A binder to the bacterial ATP-dependent Clp protease adapter protein ClpS has to solve a problem of mixed chemistry. Aliphatic side chains lie close to charged ones on this surface, so covering the former risks stripping water from the latter, and every polar group that is buried needs a new partner. The variants below show how an antibody Fv fares against that problem.

The target sequence is: MPEPGGQGDVQLKKKTDLKKPDMYKVIMLNDDYTTMEFVVEVLMKFFQKDPVNAQRIMFEIHEKGAGDVGTFTYDIAQSKVQKVHRYAREKEFPLRCRIEKA

The starting design is: VH: EVQLVESGGGLVQPGGSLRLSCAASGFTFNSSHMNWVRQAPGKGLEWVSWINKKGKFAYYADSVKGRFTISRDNAKNSLSLQMNSLRDEDTAVYYCARETTSDQTFAIDVWGQGTTVTVSS VL: DIQMTQSPSSVSASVGDRVTITCRASQGIGSTLAWYQQKPGKAPKFLIYATSSLESGVPSRFSGSGSGTDFTLTISSLQPEDFATYYCLQTLVIKTTFGGGTKVEIK

Backbone model:
Amino acid sequence: MPEPGGQGDVQLKKKTDLKKPDMYKVIMLNDDYTTMEFVVEVLMKFFQKDPVNAQRIMFEIHEKGAGDVGTFTYDIAQSKVQKVHRYAREKEFPLRCRIEKA
Amino acid sequence: EVQLVESGGGLVQPGGSLRLSCAASGFTFNSSHMNWVRQAPGKGLEWVSWINKKGKFAYYADSVKGRFTISRDNAKNSLSLQMNSLRDEDTAVYYCARETTSDQTFAIDVWGQGTTVTVSS
Amino acid sequence: DIQMTQSPSSVSASVGDRVTITCRASQGIGSTLAWYQQKPGKAPKFLIYATSSLESGVPSRFSGSGSGTDFTLTISSLQPEDFATYYCLQTLVIKTTFGGGTKVEIK
């Protein structure tokens, strides 16, 4: 028995040329006080890295002094940076991120 | 006492080159990210370049990219700016500038006195 | 790139006046904004970081406020030593940008 529960969704189509949004890298900076374990935690919690990649990126940040931790639209990158800074300060770490146009 | 002292400014013709130096003292230089900022006569401040504390990452304003190179020697507590293919619009006072180590900001907290570069045709 | 627009470009004021300077970012920068004071022939002086935090030794008559795109520097009672040019600075994006400056002049 057919189930008549659907409704037609009549969509008026408007063809627009949408600009592709600019993408931004989040750059995490090394410091002398934030623990390696906390960096791994942040990478997993805020940048959705699995444990293996989080550890690799943590070592890169430690070795080079900075590292690329993800690429996002501007608003998402800015929001993630704010959240990371707030979380780090709550845990009394001076961990810092900046944004670079990709 | 924290100090940044720039040197190497001077008069140069368009197309010429200069190398600016900045001697740092009174703080742990290799723990600080560093900047060059310039100011044309009668104009506002313009960021020029940034380098991370280990010297592995460097970024430039579009107006100088490809012509200027920031570098640092952490053993000698020195920051440098190699300026090539100089143009009239590069005429400015150039400041060596330290990024704060504050946990809230990436602001510039210490400035040198500046060194003057004049590019004159 | 993020553009920082300061207004006014200049203001004439008397000692004791309240002076307000605004800075607008072309995109949201959270609270990553600093303020600088510069006198003729001198390097800029660091006043305020993180929008509202005063650097050590900065008089309490200076205050900062705002978030996102709109920021304000206020001098509650202008003193003779406060006649200078003031700049805002965003540092969230690595291509760091200053505002165009606001010159505070004696009336």

Structures and outcomes alike are computed rather than measured, each verdict on binding being a prediction from a modelled interface. Heavy-chain residues carry the prefix H:, light-chain residues L:, and target residues none. Numbering runs sequentially along each chain and follows no antibody scheme. Each trial is built on and compared with the running best, initially the starting design, which has no reliably modelled position on ClpS.

## Trial 1: H:N52 and H:Y59

H:N52Y/H:Y59Q is predicted to be damaging. Within CDR-H2, a small amide becomes an aromatic ring and an aromatic ring becomes an amide. Neither the start nor the variant can be placed on the target with confidence, so contacts cannot explain the decline.

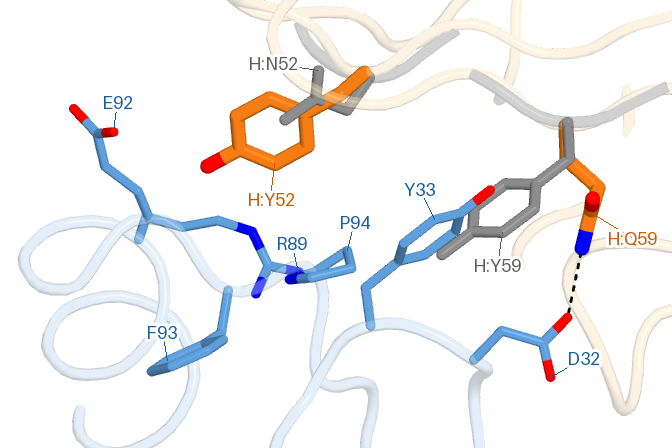
H:N52Y/H:Y59Q near target D32, Y33, R89 and E92 to P94, with the old binder laid onto the new pose, old side chains in gray, new ones in orange and target residues in blue. Only one of the repeated predictions is pictured each time, with dashes for its possible hydrogen bonds; the discussion ignores those that don't recur across predictions.

## Trial 2: H:Y59 and H:D103

H:Y59L/H:D103T is also predicted to be damaging. CDR-H2 trades a phenol for an aliphatic branch, and CDR-H3 loses a negative charge. The pose remains uncertain, so removing that charge is not enough to settle it, at least alongside the leucine.

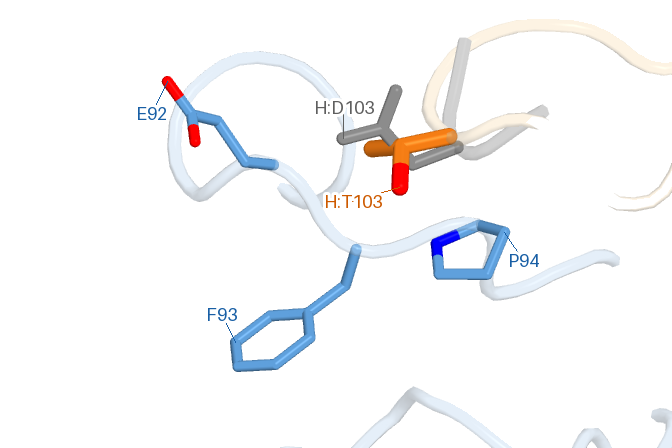
H:D103T with target E92, F93 and P94, the old binder laid onto the new pose.

## Trial 3: H:W50, H:D103 and L:T96

The prediction for H:W50F/H:D103P/L:T96R is that it is damaging. It shrinks an aromatic in CDR-H2, constrains the CDR-H3 backbone with proline and adds a long cation to CDR-L3. There is again no dependable interface from which to assign a cause.

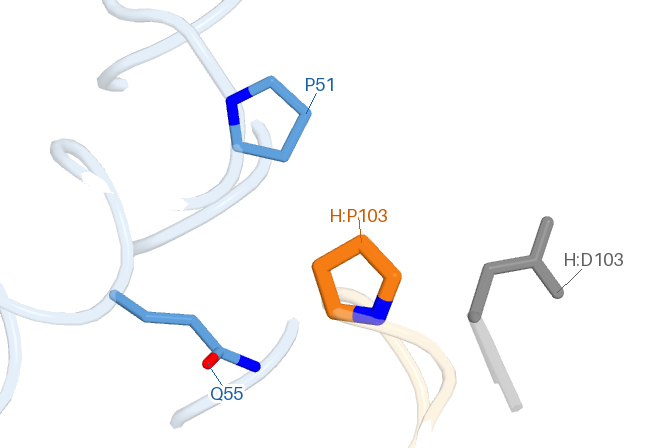
H:D103P with target P51 and Q55, the old binder superposed on the new pose.

## Trial 4: H:S31 and H:K54

H:S31Y/H:K54N is predicted to be damaging, and the start remains the running best. A bulky ring replaces a small hydroxyl side chain in CDR-H1, while a short neutral amide replaces a CDR-H2 lysine. With the binding mode unresolved, the structural reason is unknown.

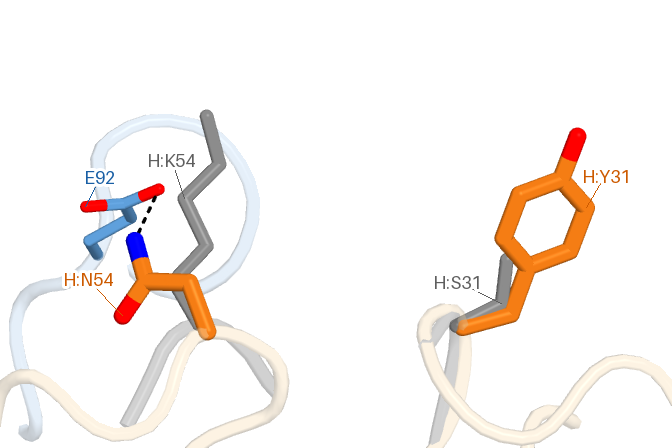
H:S31Y/H:K54N with target E92, the old binder laid onto the new pose.

## Trial 5: H:D103 and L:V93

H:D103R/L:V93T is predicted to be strongly advantageous, and both changes are carried forward. The Fv now adopts a defined pose. In CDR-L3, L:T93 makes a backbone hydrogen bond to R98 and rests against I99, both in a target strand. Threonine keeps the branched shape of valine, which suits an extended backbone, while being more polar.

In CDR-H3, H:R103 reverses a charge but finds no lasting partner on the target. Any contribution from it is presumably indirect, through loop shape or longer-range electrostatics. The trial does not separate the two changes.

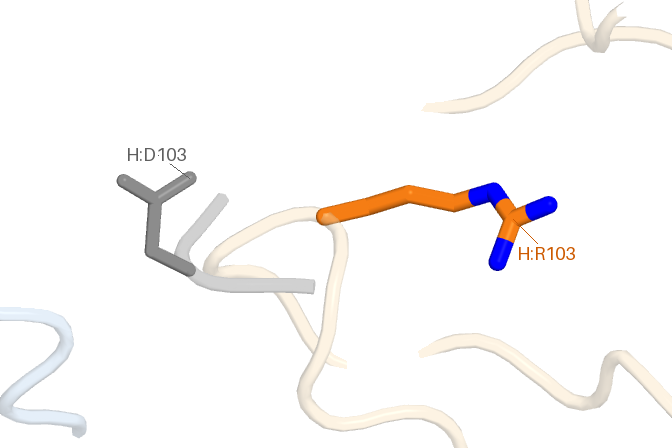
H:D103R, with the old binder laid onto the new pose and no target residue near enough to draw.

## Trial 6: H:K53 and H:F57

H:K53L/H:F57Y is predicted to be advantageous and gives the new running best. In CDR-H2, H:K53 lies against N30 and forms a salt bridge with D32 in a target loop, whereas leucine touches G65 instead. H:Y57 keeps the contacts that phenylalanine makes with K64 and A66, and adds a hydroxyl group. Elsewhere, L:L92 gains contact with V81, and H:K54 loses its hydrogen bonds to the backbone of H62 and E63.

The salt bridge thus appears dispensable, perhaps because a surface ion pair repays little of the cost of desolvating and ordering a lysine. Either change could account for the gain.

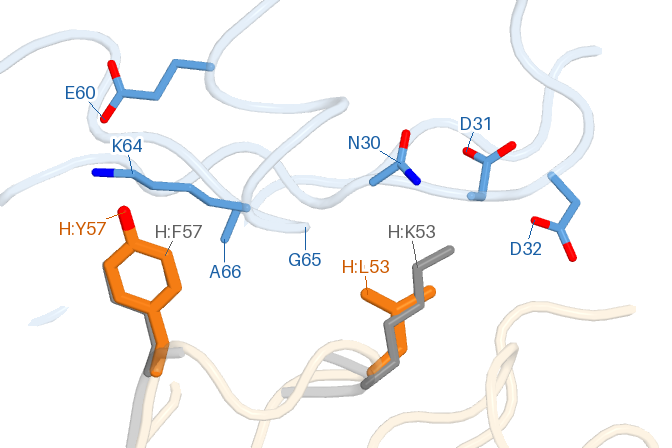
H:K53L/H:F57Y with target N30 to D32, E60 and K64 to A66.

## Trial 7: H:Y57 and L:I94

H:Y57F/L:I94F is predicted to be severely damaging. In CDR-L3, L:F94 retains the contacts of isoleucine with I27 and R98 and its main-chain hydrogen bond to I99, while also packing against L29 and I99. In CDR-H2, the ring without its hydroxyl stays on A66 but exchanges K64 for I27.

Although H:K54 regains a hydrogen bond to the H62 backbone, H:H33 leaves L29, H:L53 leaves G65 and H:K56 leaves K64. This loosening of the heavy chain may outweigh the added light-chain packing, but it cannot be assigned to one change.

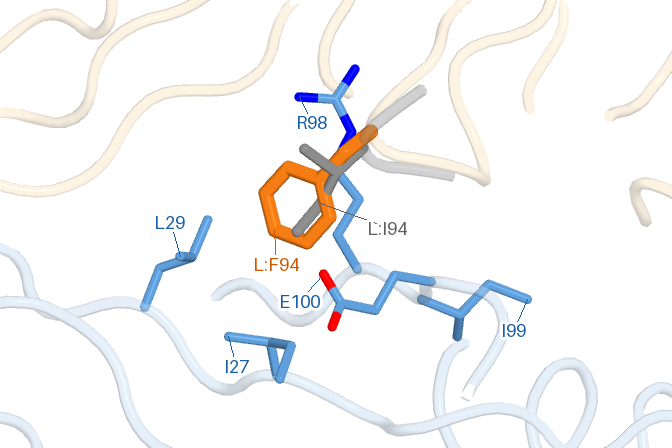
L:I94F among target I27, L29, R98, I99 and E100.

## Trial 8: H:Q104 and L:K95

The pair H:Q104D/L:K95P is predicted to be strongly damaging. In CDR-H3, aspartate keeps the contact that glutamine has with the helical R89 and adds a salt bridge to it. Neither L:K95 nor L:P95 steadily touches the target, yet L:L92 loses Y74, and H:L53 and H:K54 lose G65. Proline may distort CDR-L3, or the new ion pair may draw the Fv out of position.

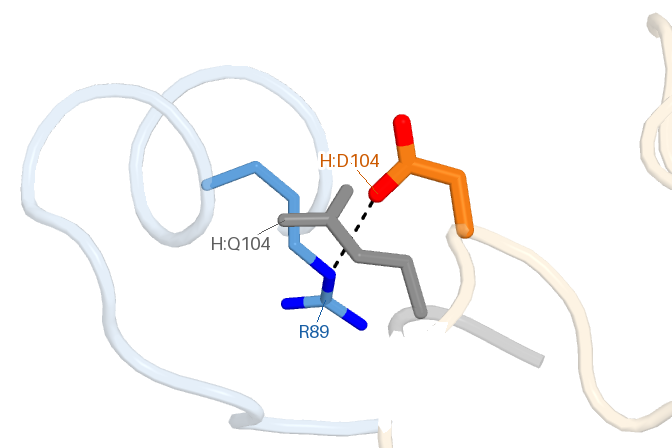
H:Q104D beside target R89.

## Trial 9: H:H33, H:Q104 and L:L92

H:H33E/H:Q104D/L:L92I is predicted to be damaging, and the pose changes. In CDR-H1, the packing of H:H33 on L29 gives way to salt bridges from glutamate to R89 and R96. H:D104 now hydrogen bonds to Y74 and Q78, in place of the glutamine's contact with R89.

In the running best, L:L92 lies against Y74, Q78, V81 and I99 and pairs its backbone with that of I99. L:I92 instead touches L29 and R98. The new polar contacts seem a poor exchange for a leucine that spans a target helix and strand.

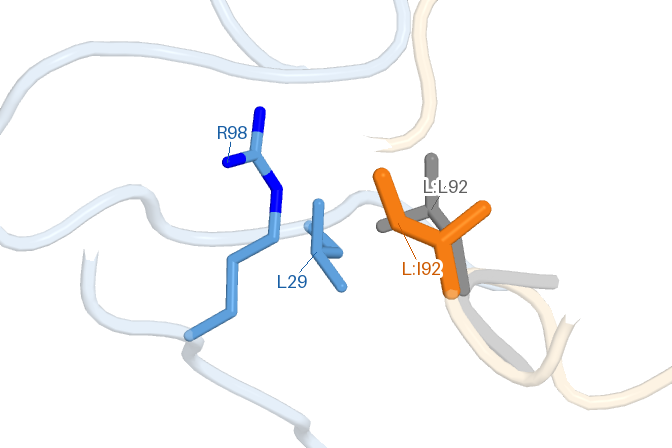
L:L92I with target L29 and R98, the old binder superposed on the new pose.

## Trial 10: H:F106 and L:I94

H:F106L/L:I94R is predicted to be severely damaging, leaving no reliable pose. In the running best, H:F106 of CDR-H3 rests on H85 and R96, and L:I94 on I27 and R98. Leucine lacks the flat aromatic face that suits arginine and histidine, while L:R94 would bring a positive charge beside both a hydrophobic residue and another arginine. Either mismatch could plausibly unseat the binder.

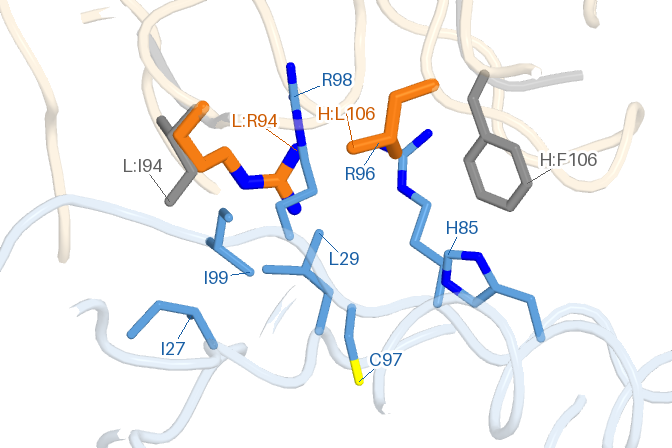
H:F106L/L:I94R laid onto the earlier design's pose, with target I27, L29, H85 and R96 to I99.

## Trial 11: H:T100 and L:Q27

Together, the changes H:T100E/L:Q27F are predicted to be strongly damaging. H:T100 in CDR-H3 makes a backbone hydrogen bond to R96, and L:Q27 in CDR-L1 leans on Y74. An acid near arginine and a ring near tyrosine look complementary, but the Fv takes a different pose in which neither new residue has a stable contact. The larger side chains may not fit the original arrangement.

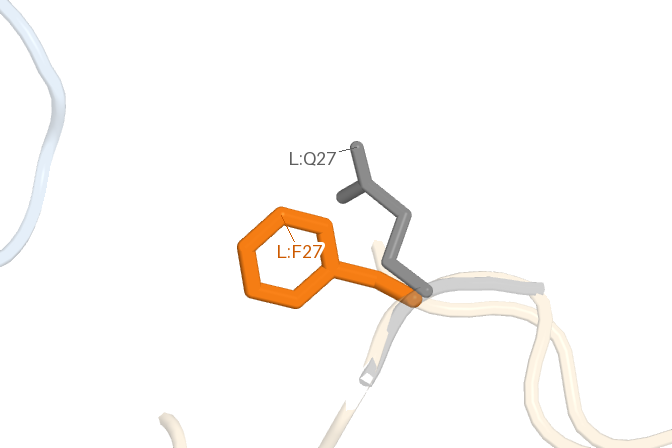
L:Q27F, with the old binder laid onto the new pose and no target residue within drawing range.

## Trial 12: H:Q104, L:G28 and L:I94

H:Q104K/L:G28P/L:I94F is predicted to be advantageous, and all three changes enter the running best. L:F94 again extends across I27, L29, R98 and I99 while keeping the main-chain bond to I99. L:P28 preserves the backbone hydrogen bond of glycine to Y74 and may stiffen CDR-L1. H:K104 gives up R89 without finding another partner, and H:T100 loses its bond to R96.

L:F94 makes the same contacts as in trial 7, with the opposite outcome. That earlier loss therefore probably reflects H:Y57F or the combination, although the present gain cannot be credited to phenylalanine alone.

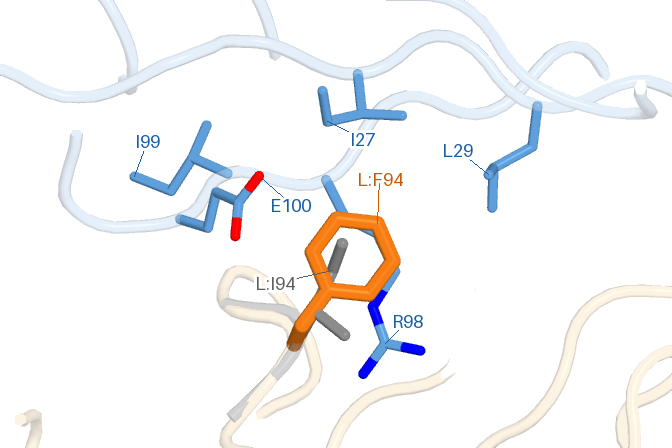
L:I94F with target I27, L29 and R98 to E100.

## Trial 13: H:L53 and H:K104

Restoring two starting residues, H:L53K/H:K104Q, is predicted to be strongly damaging. H:L53 only grazes N30 and G65, whereas lysine packs against N30 and recovers the D32 salt bridge. H:Q104 brushes R89, which H:K104 does not steadily reach. H:F106 gains L29 and R98, while H:H33 loses L29. The added contacts do not explain the decline, though the displaced histidine or the cost of desolvating H:K53 might.

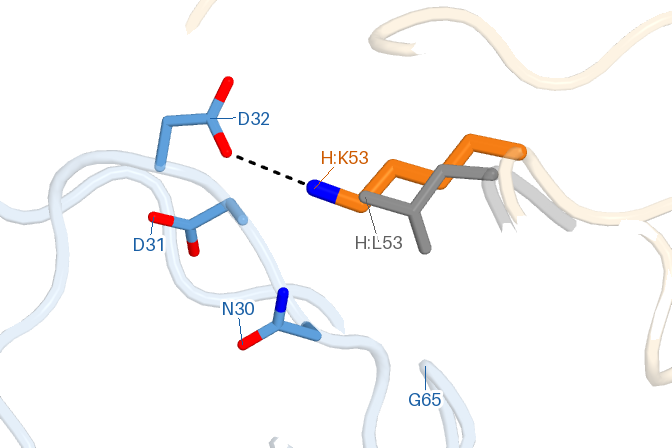
H:L53K with target N30, D31, D32 and G65.

## Trial 14: H:K56 and L:T96

H:K56Q/L:T96Y is predicted to be damaging. In CDR-H2, glutamine lies against K64 as lysine does. In CDR-L3, tyrosine turns a glancing contact with R98 into packing and a hydrogen bond. Backbone hydrogen bonds also appear from H:T100 and H:R103 to R96, and from H:F106 to R98.

Against this, H:E99 loses its salt bridge with R96, L:T93 its backbone bond to R98, and L:F94 its contact with I27. The large ring seems to rearrange the surroundings of these arginines at the expense of more useful interactions.

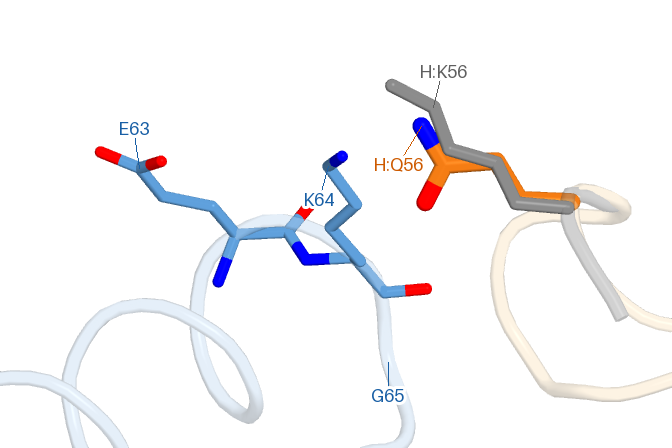
H:K56Q beside target E63, K64 and G65.

## Trial 15: H:L53, H:Y57 and H:K104

H:L53K/H:Y57F/H:K104Q is predicted to be severely damaging. H:K53 again meets N30 and D32, and H:Q104 rests on R89. H:F57 touches K64 and A66 but lacks the hydrogen bond from tyrosine to the A66 backbone. Hydrogen bonds return from H:K54 to the backbone of H62 and E63 and from H:T100 to R96, yet both H:H33 and L:F94 lose L29.

As in trial 13, polar gains appear not to offset poorer packing by these residues. Since that trial fares badly with tyrosine intact, the hydroxyl's own share is unclear.

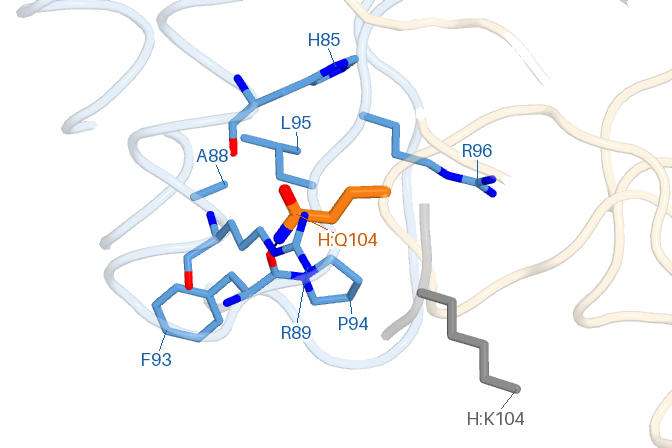
H:K104Q with target H85, A88, R89 and F93 to R96, the old binder laid onto the new pose.

## Trial 16: H:R103 and L:F94

H:R103D/L:F94I is predicted to be strongly damaging, and the Fv moves to another pose. L:I94 lies against D31 and P94, having lost the strand packing and I99 backbone bond of phenylalanine. H:R103 only skims P94, and aspartate has no steady contact. Because isoleucine is compatible with the strand contacts in earlier designs, suspicion falls on the charge reversal, although direct contacts offer no mechanism.

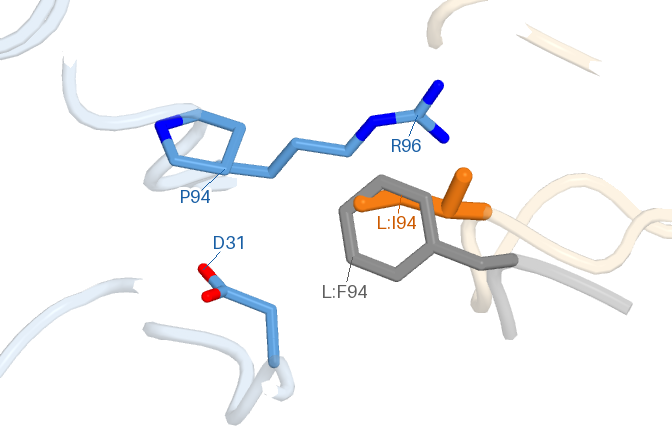
L:F94I with target D31, P94 and R96, the old binder superposed on the new pose.

## What ClpS asks of a binder

The best design overall comes from trial 12 and carries H:K53L/H:F57Y/H:D103R/H:Q104K/L:G28P/L:V93T/L:I94F. Its interface is confidently modelled, and its changes together are predicted to be strongly advantageous over the start.

Its sequence is: VH: EVQLVESGGGLVQPGGSLRLSCAASGFTFNSSHMNWVRQAPGKGLEWVSWINLKGKYAYYADSVKGRFTISRDNAKNSLSLQMNSLRDEDTAVYYCARETTSRKTFAIDVWGQGTTVTVSS VL: DIQMTQSPSSVSASVGDRVTITCRASQPIGSTLAWYQQKPGKAPKFLIYATSSLESGVPSRFSGSGSGTDFTLTISSLQPEDFATYYCLQTLTFKTTFGGGTKVEIK

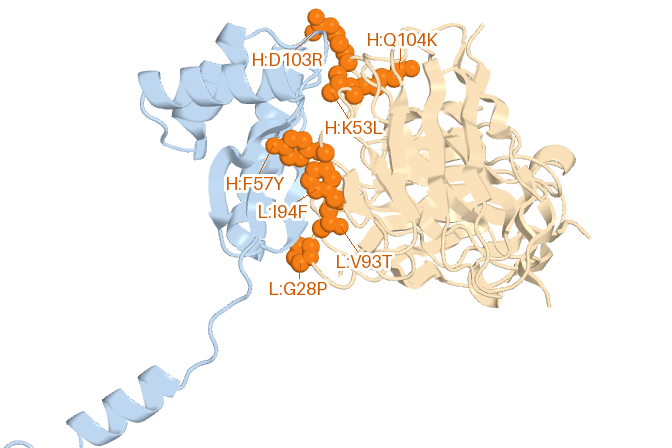
The whole final complex, with the target in pale blue, the binder in pale orange and side chains that differ from the start as orange spheres.

The predictions favor an interface built on CDR-L3, where L:T91 through L:F94 make backbone hydrogen bonds with R96, R98 and I99. The preferred side chains are a leucine, L:L92, against Q78 and V81; a small branched polar residue, L:T93; and a hydrophobic one, L:F94, over I27 and L29. Beside them, L:I2, L:Q27 and L:P28 engage Y74. The target's arginines are met by an acid, H:E99, which pairs with R96 and R98, and by an aromatic ring, H:F106, on R96.

The favored heavy chain also covers L29 with the rings of H:H33 and H:W50. Around these it uses neutral hydrogen bonding groups: H:S31 to D32, H:N52 and H:Y57 to the backbone of K64 and A66 respectively, and H:Y59 to E100. H:L53 and the basic H:R103 and H:K104 accompany the better predictions despite little direct contact, though none is tested alone.

The predictions disfavor combinations that put acids at H:100, H:103 or H:104, lysine at H:53, arginine at L:94, proline at L:95 or bulk at L:96. Above all, they favor keeping the CDR-L3 backbone pairing and the packing around L29 over adding salt bridges or hydrogen bonds that disturb them.